User: The target is a hydrolase from Bacteroidales, and the chain shown may be one domain of it. The binder is a minibinder of 72 residues. Here are both.
Target sequence: MKIAVDFDGTIVEHAYPAIGKEIPFAVATLKRLQEDRHKLILWSVREGELLEEAVQWCKERGLEFYAVNRDYPEEEAEKNNHFSRKLKADLFIDDRNIGGLPDWGSIYEMVTHKLTFEDIYSGQDDDYQTSRHGNHHRSHHKKGFFARFK
Starting binder: MLSKEEKLKILRDFVKLYKSKGEKQNKKNFYKAAVEFALKSKDYDIADLLMDLYVKYGGKDISDEDLKEFVQ

Modelled complex:
Amino acid sequence: MKIAVDFDGTIVEHAYPAIGKEIPFAVATLKRLQEDRHKLILWSVREGELLEEAVQWCKERGLEFYAVNRDYPEEEAEKNNHFSRKLKADLFIDDRNIGGLPDWGSIYEMVTHKLTFEDIYSGQDDDYQTSRHGNHHRSHHKKGFFARFK
Amino acid sequence: MLSKEEKLKILRDFVKLYKSKGEKQNKKNFYKAAVEFALKSKDYDIADLLMDLYVKYGGKDISDEDLKEFVQ
């Protein structure tokens, strides 16, 4: 699959313009998905030097994307006028998706086994718990979440 | 790069932590242990090693024989 992945709030905690702490296993999971032949696109609101910093941060950790803020590596912004254009991807991993961001273990299972949030919450081998009550103010550090430890 | 012996030592320590998370070996307790264990690591080999272990054994009981086979 071609998978669009956000950076701030998805791979790292929100600290824009700074780079926050890695969300546990974000990089390791993404690297494994690439080994499984998925194409990863970094799709970030970062631009210029801030974007290059995010790309370099990932590269230092062994994560290199198929493309960055574009559909394919050779795509040129001038040619396509990328302002506000929706990326062509099969899947989007972003903490602002309507269901929120699951832990990266759940994300691995969802991508690999083509599971939905419904499958994860009501599935037969439901090892993961997420907030069914939609507590967004307390989405991290809730009982049963795989959020960062304090 | 970690040697086989170094990996085995790390994984034995991890499995001890994994088993301490509850009576049941499951993916949730694996992930909790993995986060706790890898928290101090700036060496991304440990995170990758635990991810590879998760893919193969996550949600299962992991014996020392399993670890010996895994690091070969």
């Amino acid at each position: 699959m071609k998978i669009a992945v956000d950076f701030d709030g998805t791979i790292v905690e929100h600290a824009y313009p700074a780079i926050g702490k890695e969300i546990p296993f974000a990089v390791a999971t993404l690297k494994r998905l690439q080994e499984d032949r998925h194409k990863l696109i970094l799709w970030s609101v970062r631009e210029g030097e801030l974007l290059e910093e995010a790309v370099q941060w990932c590269k230092e950790r062994g994560l290199e994307f198929y493309a960055v803020n574009r559909d394919y590596p050779e795509e040129e912004a001038e040619k396509n006028n990328h302002f506000s254009r929706k990326l062509k991807a099969d899947l989007f991993i972003d903490d602002r998706n309507i269901g929120g961001l699951p832990d990266w273990g759940s994300i691995y299972e969802m991508v690999t086994h083509k599971l939905t949030f419904e499958d994860i919450y009501s599935g037969q081998d439901d090892d993961y718990q997420t907030s069914r009550h939609g507590n967004h103010h307390r989405s991290h550090h809730k009982k049963g979440f795989f959020a960062r430890f304090k | 790069m970690l040697s086989k012996e170094e990996k085995l030592k790390i994984l034995r320590d991890f499995v001890k932590l994994y088993k301490s998370k509850g009576e049941k070996q499951n993916k949730k307790n694996f992930y909790k242990a993995a986060v706790e264990f890898a928290l101090k690591s700036k060496d991304y080999d440990i995170a990758d090693l635990l991810m590879d272990l998760y893919v193969k054994y996550g949600g299962k009981d992991i014996s020392d024989e399993d670890l010996k086979e895994f690091v070969q």
What does the binding site look like?

Reply: It is an apolar patch with charge around it. In the middle are the target's Pro24, Phe25, Val27, Ala28 and Tyr108. On one side lie its basic residues Lys31, Arg32 and Arg61, and on another its acidic ones, Glu109 and Asp125 to Asp127. The binder covers this with its second and third helices. From helix 2, Tyr31, Ala34 and Val35 meet Phe25, while Lys27 pairs with Glu109. From helix 3, Leu50, Met51, Tyr54 and Val55 fill the apolar middle, Asp48 and Asp52 form salt bridges with Lys31 and Arg32, and Tyr44 hydrogen-bonds to Arg61. All of this, structures and binding effects alike, is computed; nothing has been measured.

User: Start with helix 2. Rank K32F/A38R against the starting design: which is predicted to bind the target more strongly?

Reply: The starting design, by a large predicted margin, so it stays the best design so far. Lys32 only grazes the target's Phe149, and Ala38 sits at the edge of its Phe25. With both swaps made, the model no longer places the binder with any confidence, so there are no new contacts to read. One possible reason is that a long, charged arginine suits the neighborhood of Phe25 poorly, but the pair is tested together and neither swap can be blamed alone.

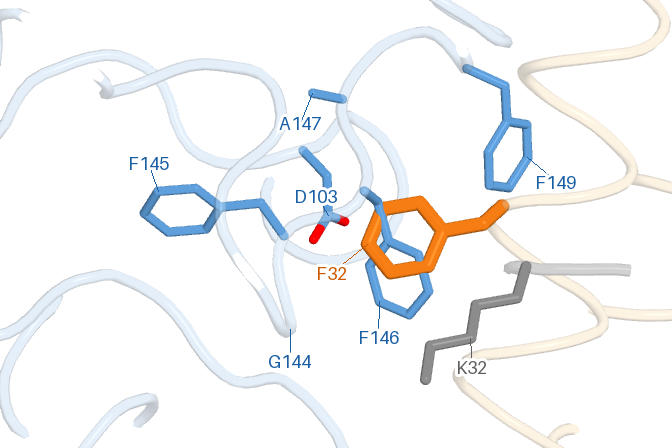
K32F, with the variant laid onto the earlier design's pose: old side chain gray, new one orange, and target residues, including Phe145, Phe146 and Phe149, blue. Here and below, any dashes link polar atoms that lie close in one sampled model; the text follows the consensus of the predictions, so the two can differ.

User: Is L39V/A47V, one swap on each helix, bad news for the predicted binding?

Reply: Yes, very bad news in the prediction, and the starting design is kept. Leu39 has only a marginal contact with the target's Lys21, and Ala47 lightly meets its Phe25 and Ala28. The variant again has no reliably modelled pose. Valine is smaller than leucine but bulkier than alanine, so either lost filling at 39 or crowding at 47 could be involved; this variant can't say which.

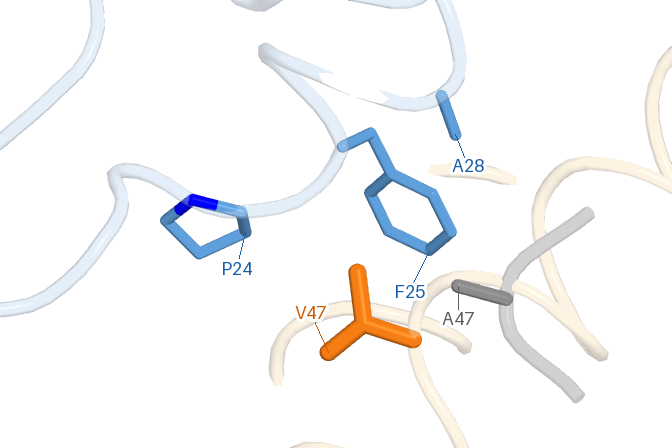
A47V on helix 3, drawn with the target's Pro24, Phe25 and Ala28.

User: Now Tyr44 on helix 3, which hydrogen-bonds to the target's Arg61 and lies against it. Does the Y44Q variant weaken or strengthen the predicted association?

Reply: It strengthens it, and Y44Q becomes the best design so far. Gln44 still rests against Arg61, with no hydrogen bond to it in the model, and it gains contact with the target's Val27. The likely inference is that a smaller, still polar side chain fits this edge well enough for the tyrosine's ring and hydrogen bond to be dispensable.

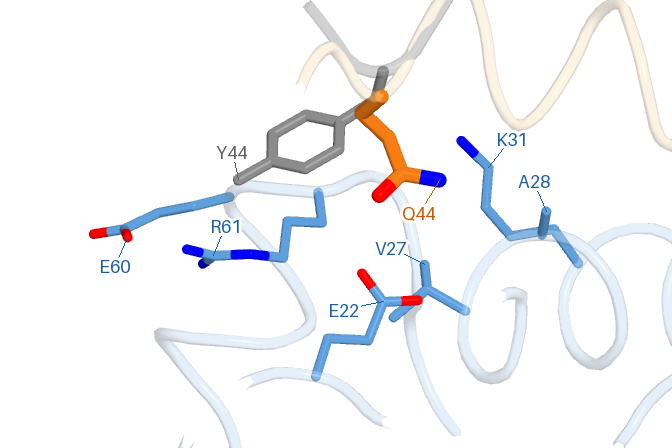
Y44Q beside the target's Val27, Lys31 and Arg61.

User: Keeping Gln44, what is the net predicted effect of V35I/M51V, which reshapes two apolar side chains?

Reply: A net loss in predicted binding, so the Gln44 design stays in front. Ile35 keeps the contacts Val35 had, with the target's Pro24 and Phe25. The change shows at 51: Met51 touches the target's Ala28, Thr29 and Tyr108, whereas Val51 reaches Phe25, Ala28 and Arg32 and gives up Thr29 and Tyr108. A shorter side chain may fill this pocket less well, though the two swaps are not separated.

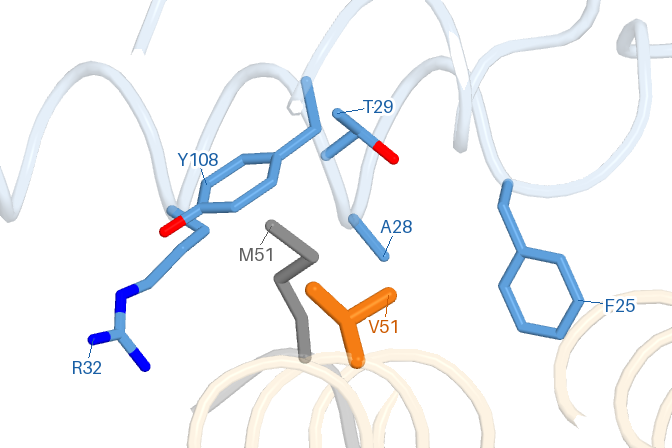
M51V among the target's Phe25, Ala28, Thr29 and Tyr108.

User: Lys28 is near the start of helix 2, close to the target's Gln124. Would K28T likely compromise the binder's hold?

Reply: Yes, the hold is predicted to weaken, and Lys28 stays. The contacts don't explain it: lysine and threonine both make only slight contact with Gln124, and the binder's Tyr54 even gains contact with the target's Glu109. A tentative reason is charge, since threonine removes a positive group from the neighborhood of the target's acidic stretch, Asp125 to Asp127.

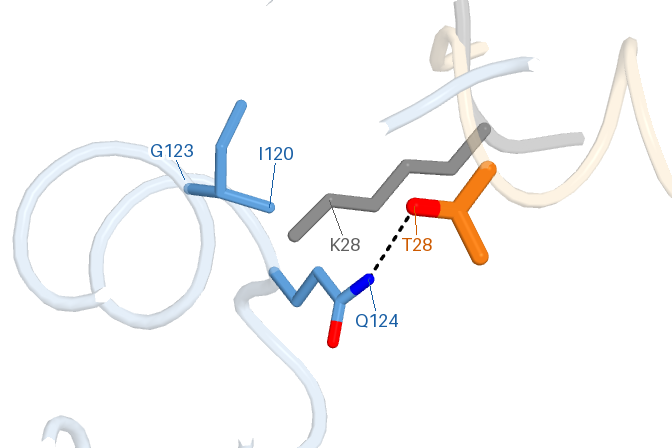
K28T near the target's Ile120, Gly123 and Gln124.

User: Back to Ala47, which lies against the target's Phe25. Say whether A47L alone hurts or helps the predicted binding.

Reply: It hurts, and Ala47 is retained. Leu47 touches the same residue, Phe25, so the contact list shows no loss. The extra bulk is the plausible culprit: where the helix already sits close to the target, a larger side chain can cost more in fit than it returns in contact.

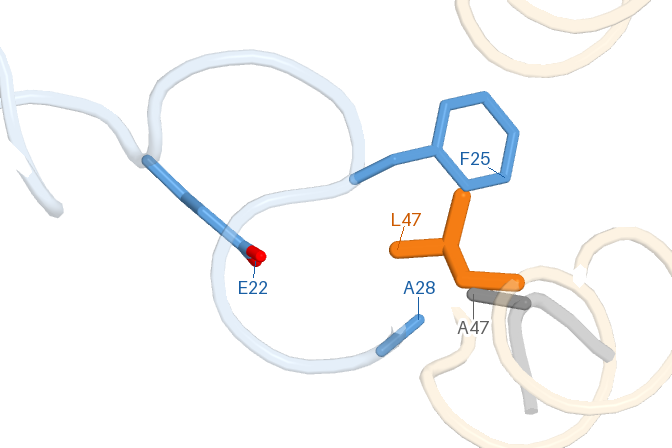
A47L facing the target's Phe25 and Ala28.

User: Isoleucine is as large as leucine but branches nearer the backbone. Rank A47I against the best design so far: which looks stronger?

Reply: The best design so far, and by a wide predicted margin. Ile47 also keeps the contact with the target's Phe25. Elsewhere the binder's Met51 gains contact with Arg32, while Gln44 loses Val27. That fits the idea of a tight spot at 47, where added bulk disturbs the neighbors.

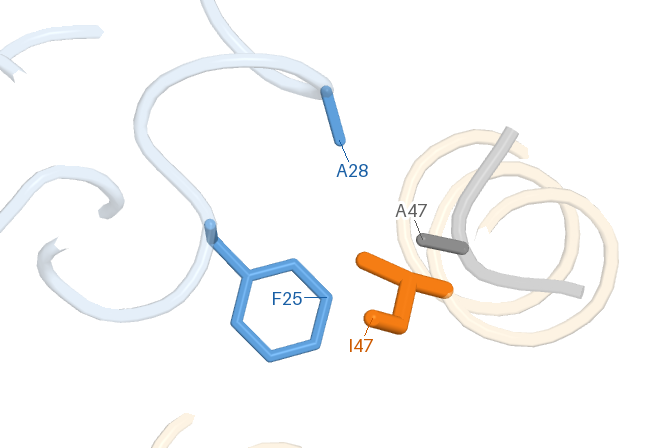
A47I beside the target's Phe25 and Ala28.

User: What about an aromatic there, with a longer acid next to it? Is A47Y/D48E bad news for the predicted binding?

Reply: Yes, strongly so, and neither swap is carried forward. Tyr47 touches the target's Pro24 as well as Phe25. Glu48 keeps the salt bridge that Asp48 makes with Lys31 and adds contact with Lys31 and Ala28. Yet the binder's Gln44 loses its contact with Arg61. More contact at the swapped positions doesn't rescue the variant; the size of tyrosine may be the problem, but the pair leaves that open.

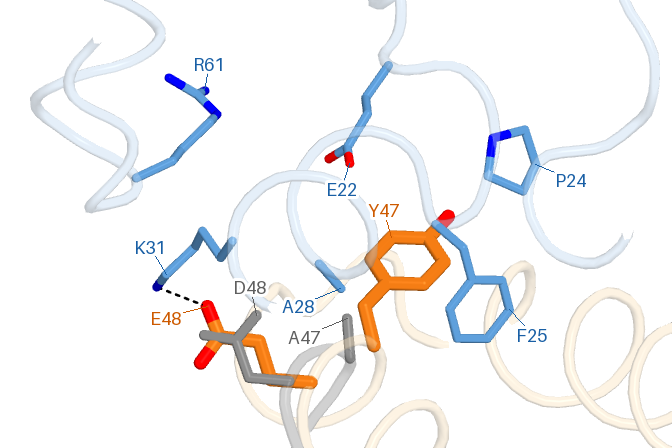
A47Y and D48E among the target's Pro24, Phe25, Ala28 and Lys31.

User: Does Q44L/M51S, which makes one position greasy and the other small and polar, weaken or strengthen the predicted association?

Reply: It weakens it greatly, so Gln44 and Met51 both remain. Leu44 has no lasting contact with the target, where Gln44 touches Val27 and Arg61. Ser51 gives up Ala28, Thr29 and Tyr108, and instead meets Pro24 and Phe25, with a side-chain hydrogen bond to Phe25's backbone. The binder also settles in a different pose. Losing methionine's apolar bulk may matter, but the two swaps are not told apart.

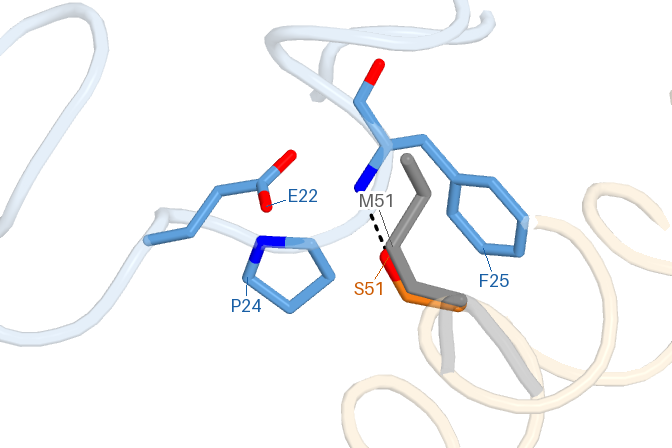
M51S, with the old binder laid onto the new pose, near the target's Glu22, Pro24 and Phe25.

User: On helix 2, Tyr31 touches the target's Phe25, Asp103 and Gly105, and its side chain hydrogen-bonds to Pro24's backbone. What is the net predicted effect of Y31F, which removes only the hydroxyl?

Reply: A net gain in predicted binding, and Y31F joins Y44Q in the best design so far. The hydrogen bond goes, as does the contact with Asp103. Phe31 keeps Phe25 and Gly105 and adds Trp104, while the binder's Met51 gains Phe25 and its Tyr54 gains Glu109. It seems that a purely apolar ring suits this aromatic corner better than one carrying a polar group.

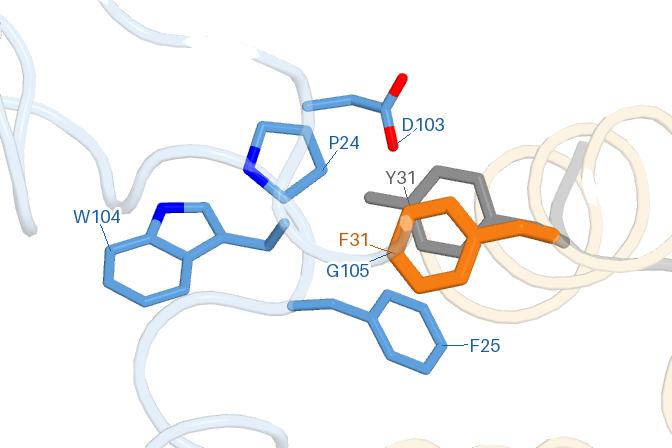
Y31F against the target's Phe25, Trp104 and Gly105.

User: From that design, would A47S/D52N likely compromise the binder's hold?

Reply: Unlikely; the predicted hold stays about the same, and the best design so far is unchanged. Ser47 still touches the target's Phe25. Asn52 trades Asp52's salt bridge with Arg32 for a hydrogen bond, and removes a negative charge that sat close to the target's Glu35. Those two effects at 52 may roughly cancel. The pose shifts a little, and the binder's Lys28 gains contact with Gln124.

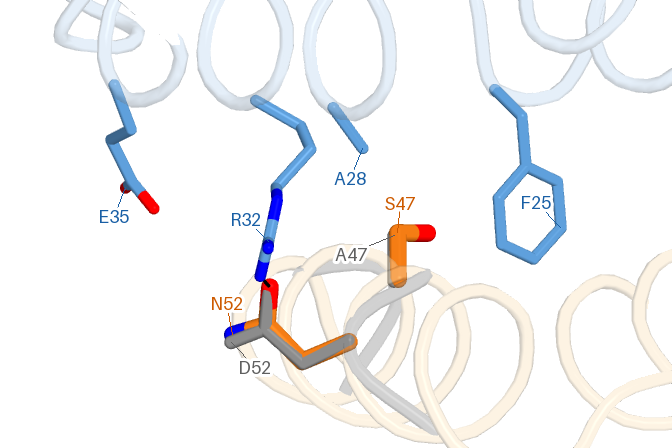
D52N and A47S near the target's Phe25, Ala28, Arg32 and Glu35.

User: Asn26, in the loop before helix 2, and Lys28 have no steady contact with the target in this design. Say whether N26T/K28R hurts or helps the predicted binding.

Reply: It helps, and both swaps are carried forward. Thr26 now touches the target's Asp127. Arg28 lies against Ile120 and Tyr128, and its side chain hydrogen-bonds to Ile120's backbone. Between them, Lys27 gains contact with Asp127 and a hydrogen bond to it from its own backbone, though Lys27 and Tyr54 both lose some packing against Glu109. Arginine's longer reach and positive charge plausibly suit this acidic edge, but the gain belongs to the pair.

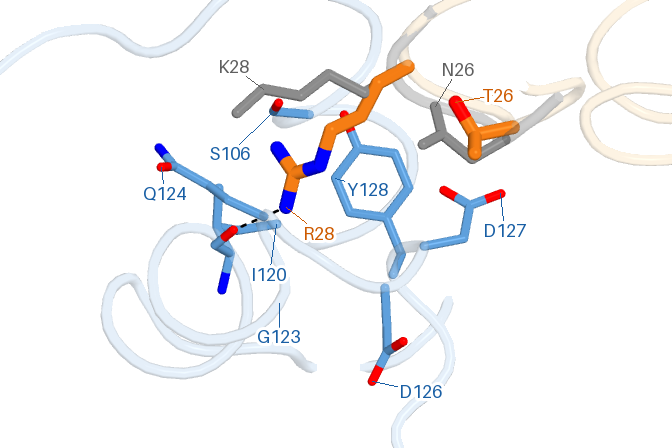
K28R and N26T by the target's Ile120, Asp127 and Tyr128.

User: With those in place, rank A47Y, this time on its own, against the best design so far.

Reply: The best design so far is predicted to bind far more strongly, so Ala47 stays. Tyr47 touches the target's Phe25 and Ala28 and hydrogen-bonds to Thr29, but the binder's pose shifts. Here the swap stands alone, so the loss is its own. Bulk is again the likeliest reason: the new contacts don't make up for the disturbance.

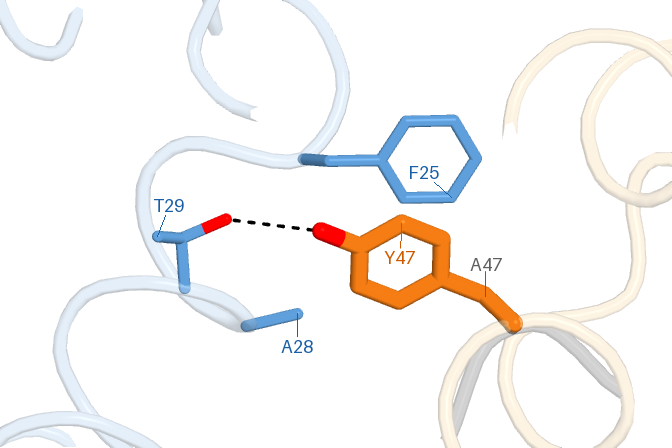
A47Y, with the old binder laid onto the new pose, beside the target's Phe25, Ala28 and Thr29.

User: Val55, further along helix 3, lies against the target's Arg32 and Tyr108. Is V55D bad news for the predicted binding?

Reply: Yes, severely, and Val55 is kept. The model offers no dependable pose for Asp55, so its contacts can't be described. An acid might have been expected to pair with Arg32, but that evidently doesn't carry the variant. The probable reason is that a charged group is a poor replacement for an apolar one against Tyr108.

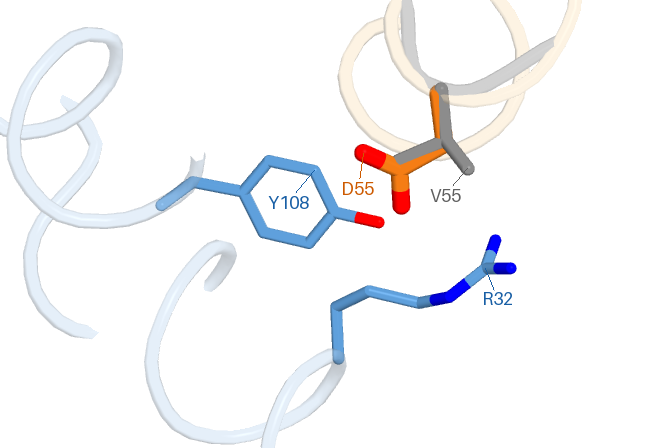
V55D, with the variant laid onto the earlier design's pose, near the target's Arg32 and Tyr108.

User: Does D48E/Y54M weaken or strengthen the predicted association?

Reply: It weakens it greatly, and the best design so far stands. Glu48 keeps the salt bridge with the target's Lys31 and adds contact with Ala28 and Lys31. Tyr54, by contrast, lies against Tyr108 and hydrogen-bonds to Glu109, while Met54 makes only faint contact with Tyr108. Gln44 also loses Val27. The contacts point toward the missing tyrosine, which offers both a ring and a polar group, but the swaps come together and the blame isn't proven.

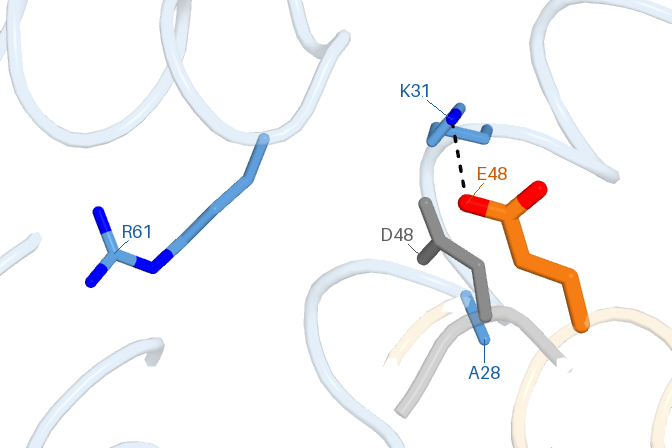
D48E beside the target's Ala28, Lys31 and Arg61.

User: What is the net predicted effect of D52E, which keeps the charge at 52 but lengthens the side chain?

Reply: No clear net effect, so Asp52 stays by default. Glu52 keeps the salt bridge with the target's Arg32 and touches it more, but it also stays close to Glu35, which has the same charge. The attraction and the repulsion may largely offset each other for both acids.

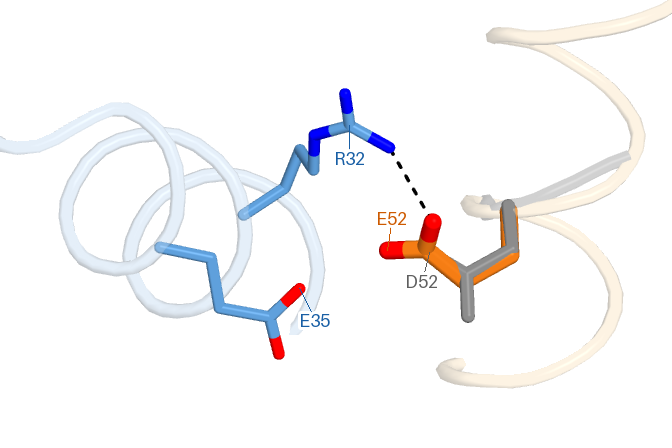
D52E between the target's Arg32 and Glu35.

User: And if the charge goes altogether? Would D52S likely compromise the hold?

Reply: Unlikely; the predicted hold is about the same, and nothing changes in the best design so far. Ser52 has no salt bridge and only a trace of contact with Arg32. Its small, neutral side chain also removes the repulsion from Glu35, which may be why so little is lost.

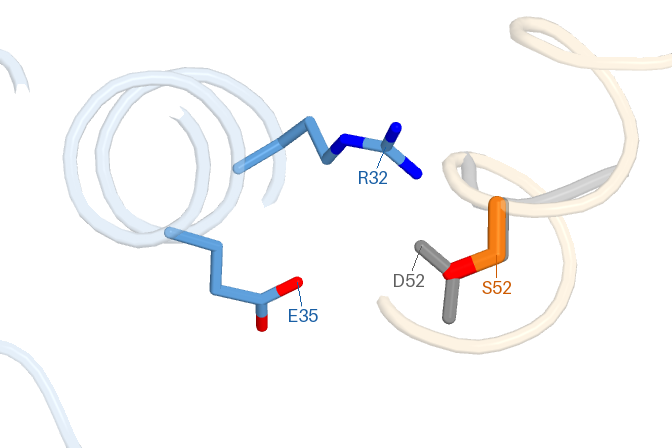
D52S near the target's Arg32 and Glu35.

User: Say whether A34E/M51R, which puts charge at two apolar positions, hurts or helps the predicted binding.

Reply: It hurts, and badly; both original residues stay. Ala34 lies against the target's Phe25, and Met51 touches Phe25, Ala28, Thr29 and Tyr108. The variant has no trustworthy modelled pose. Charged side chains are probably a poor match for this apolar center, though which swap does more harm is unknown.

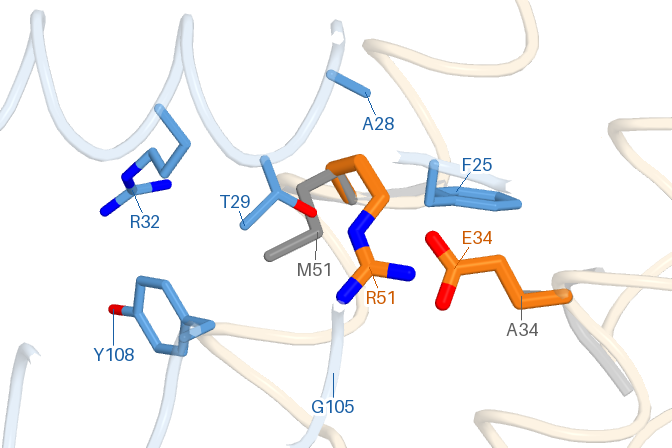
M51R and A34E, with the variant laid onto the earlier design's pose, around the target's Phe25, Ala28 and Tyr108.

User: Rank Y54H against the best design so far: which is predicted to bind more strongly?

Reply: The best design so far, by a large margin. His54 loses the contact with the target's Tyr108 and the hydrogen bond to Glu109, keeping only a slight touch on Glu109. The binder's Phe31 gains Asp103, which doesn't compensate. Histidine is aromatic and polar too, but smaller, so it may not serve both neighbors as tyrosine does.

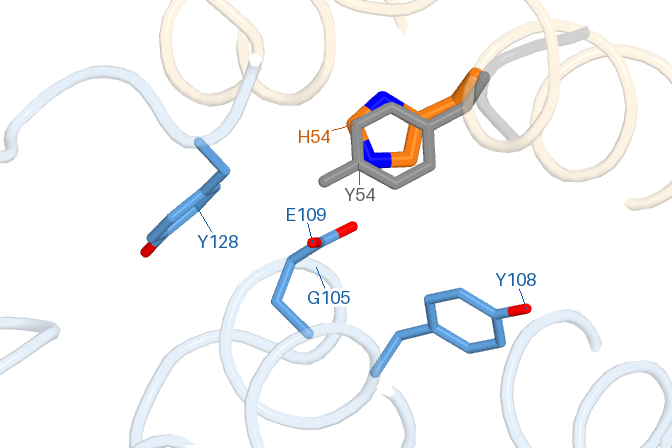
Y54H by the target's Tyr108, Glu109 and Tyr128.

User: Which design is the overall best, then?

Reply: The one carrying Y44Q, Y31F and N26T/K28R. It is predicted to bind far more strongly than the starting design, and its modelled interface is confident, though whether it binds in reality is unknown.
Final binder: MLSKEEKLKILRDFVKLYKSKGEKQTKRNFFKAAVEFALKSKDQDIADLLMDLYVKYGGKDISDEDLKEFVQ

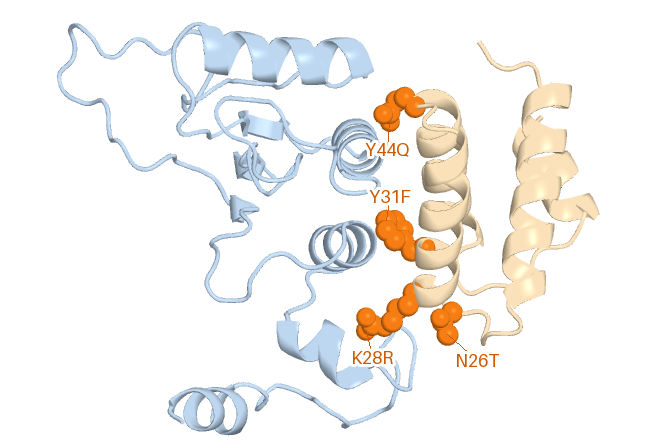
The whole final complex, with the target pale blue, the binder pale orange, and the side chains that differ from the start as orange spheres.

User: What does this target want from a binder?

Reply: The predictions favor an apolar core that fits closely, with polar and charged groups at its rim. On helix 2, position 31 does best with a plain aromatic ring against the target's Phe25 and Trp104. Ala34 and Val35 also meet Phe25; charge at 34 and isoleucine at 35 appear only in losing pairs, so those positions are less certain.

On helix 3, position 47 should stay small. Leucine, isoleucine and tyrosine each lose there on their own, and valine loses in a pair, while serine is tolerated alongside D52N. Met51 spans Phe25, Ala28, Thr29 and Tyr108, and valine, serine and arginine all appear there in losing variants, though never alone. Val55 should stay apolar, since aspartate fares very badly. Tyr54 looks hard to replace: histidine fails alone and methionine fails in a pair, and both lose most of the contact with Tyr108 and the hydrogen bond to Glu109.

At the rim, position 44 favors glutamine over tyrosine, and leucine there is part of a losing pair. Near the acidic stretch, position 28 favors a positive side chain: threonine is worse than lysine, and arginine gains together with Thr26. Position 52 is forgiving, since its salt bridge with Arg32 can be lengthened or lost at little predicted cost.

What to avoid is bulk at 47 and charge in the apolar center. A longer contact list is also a poor guide by itself, because several variants gain contacts and are still predicted to bind worse.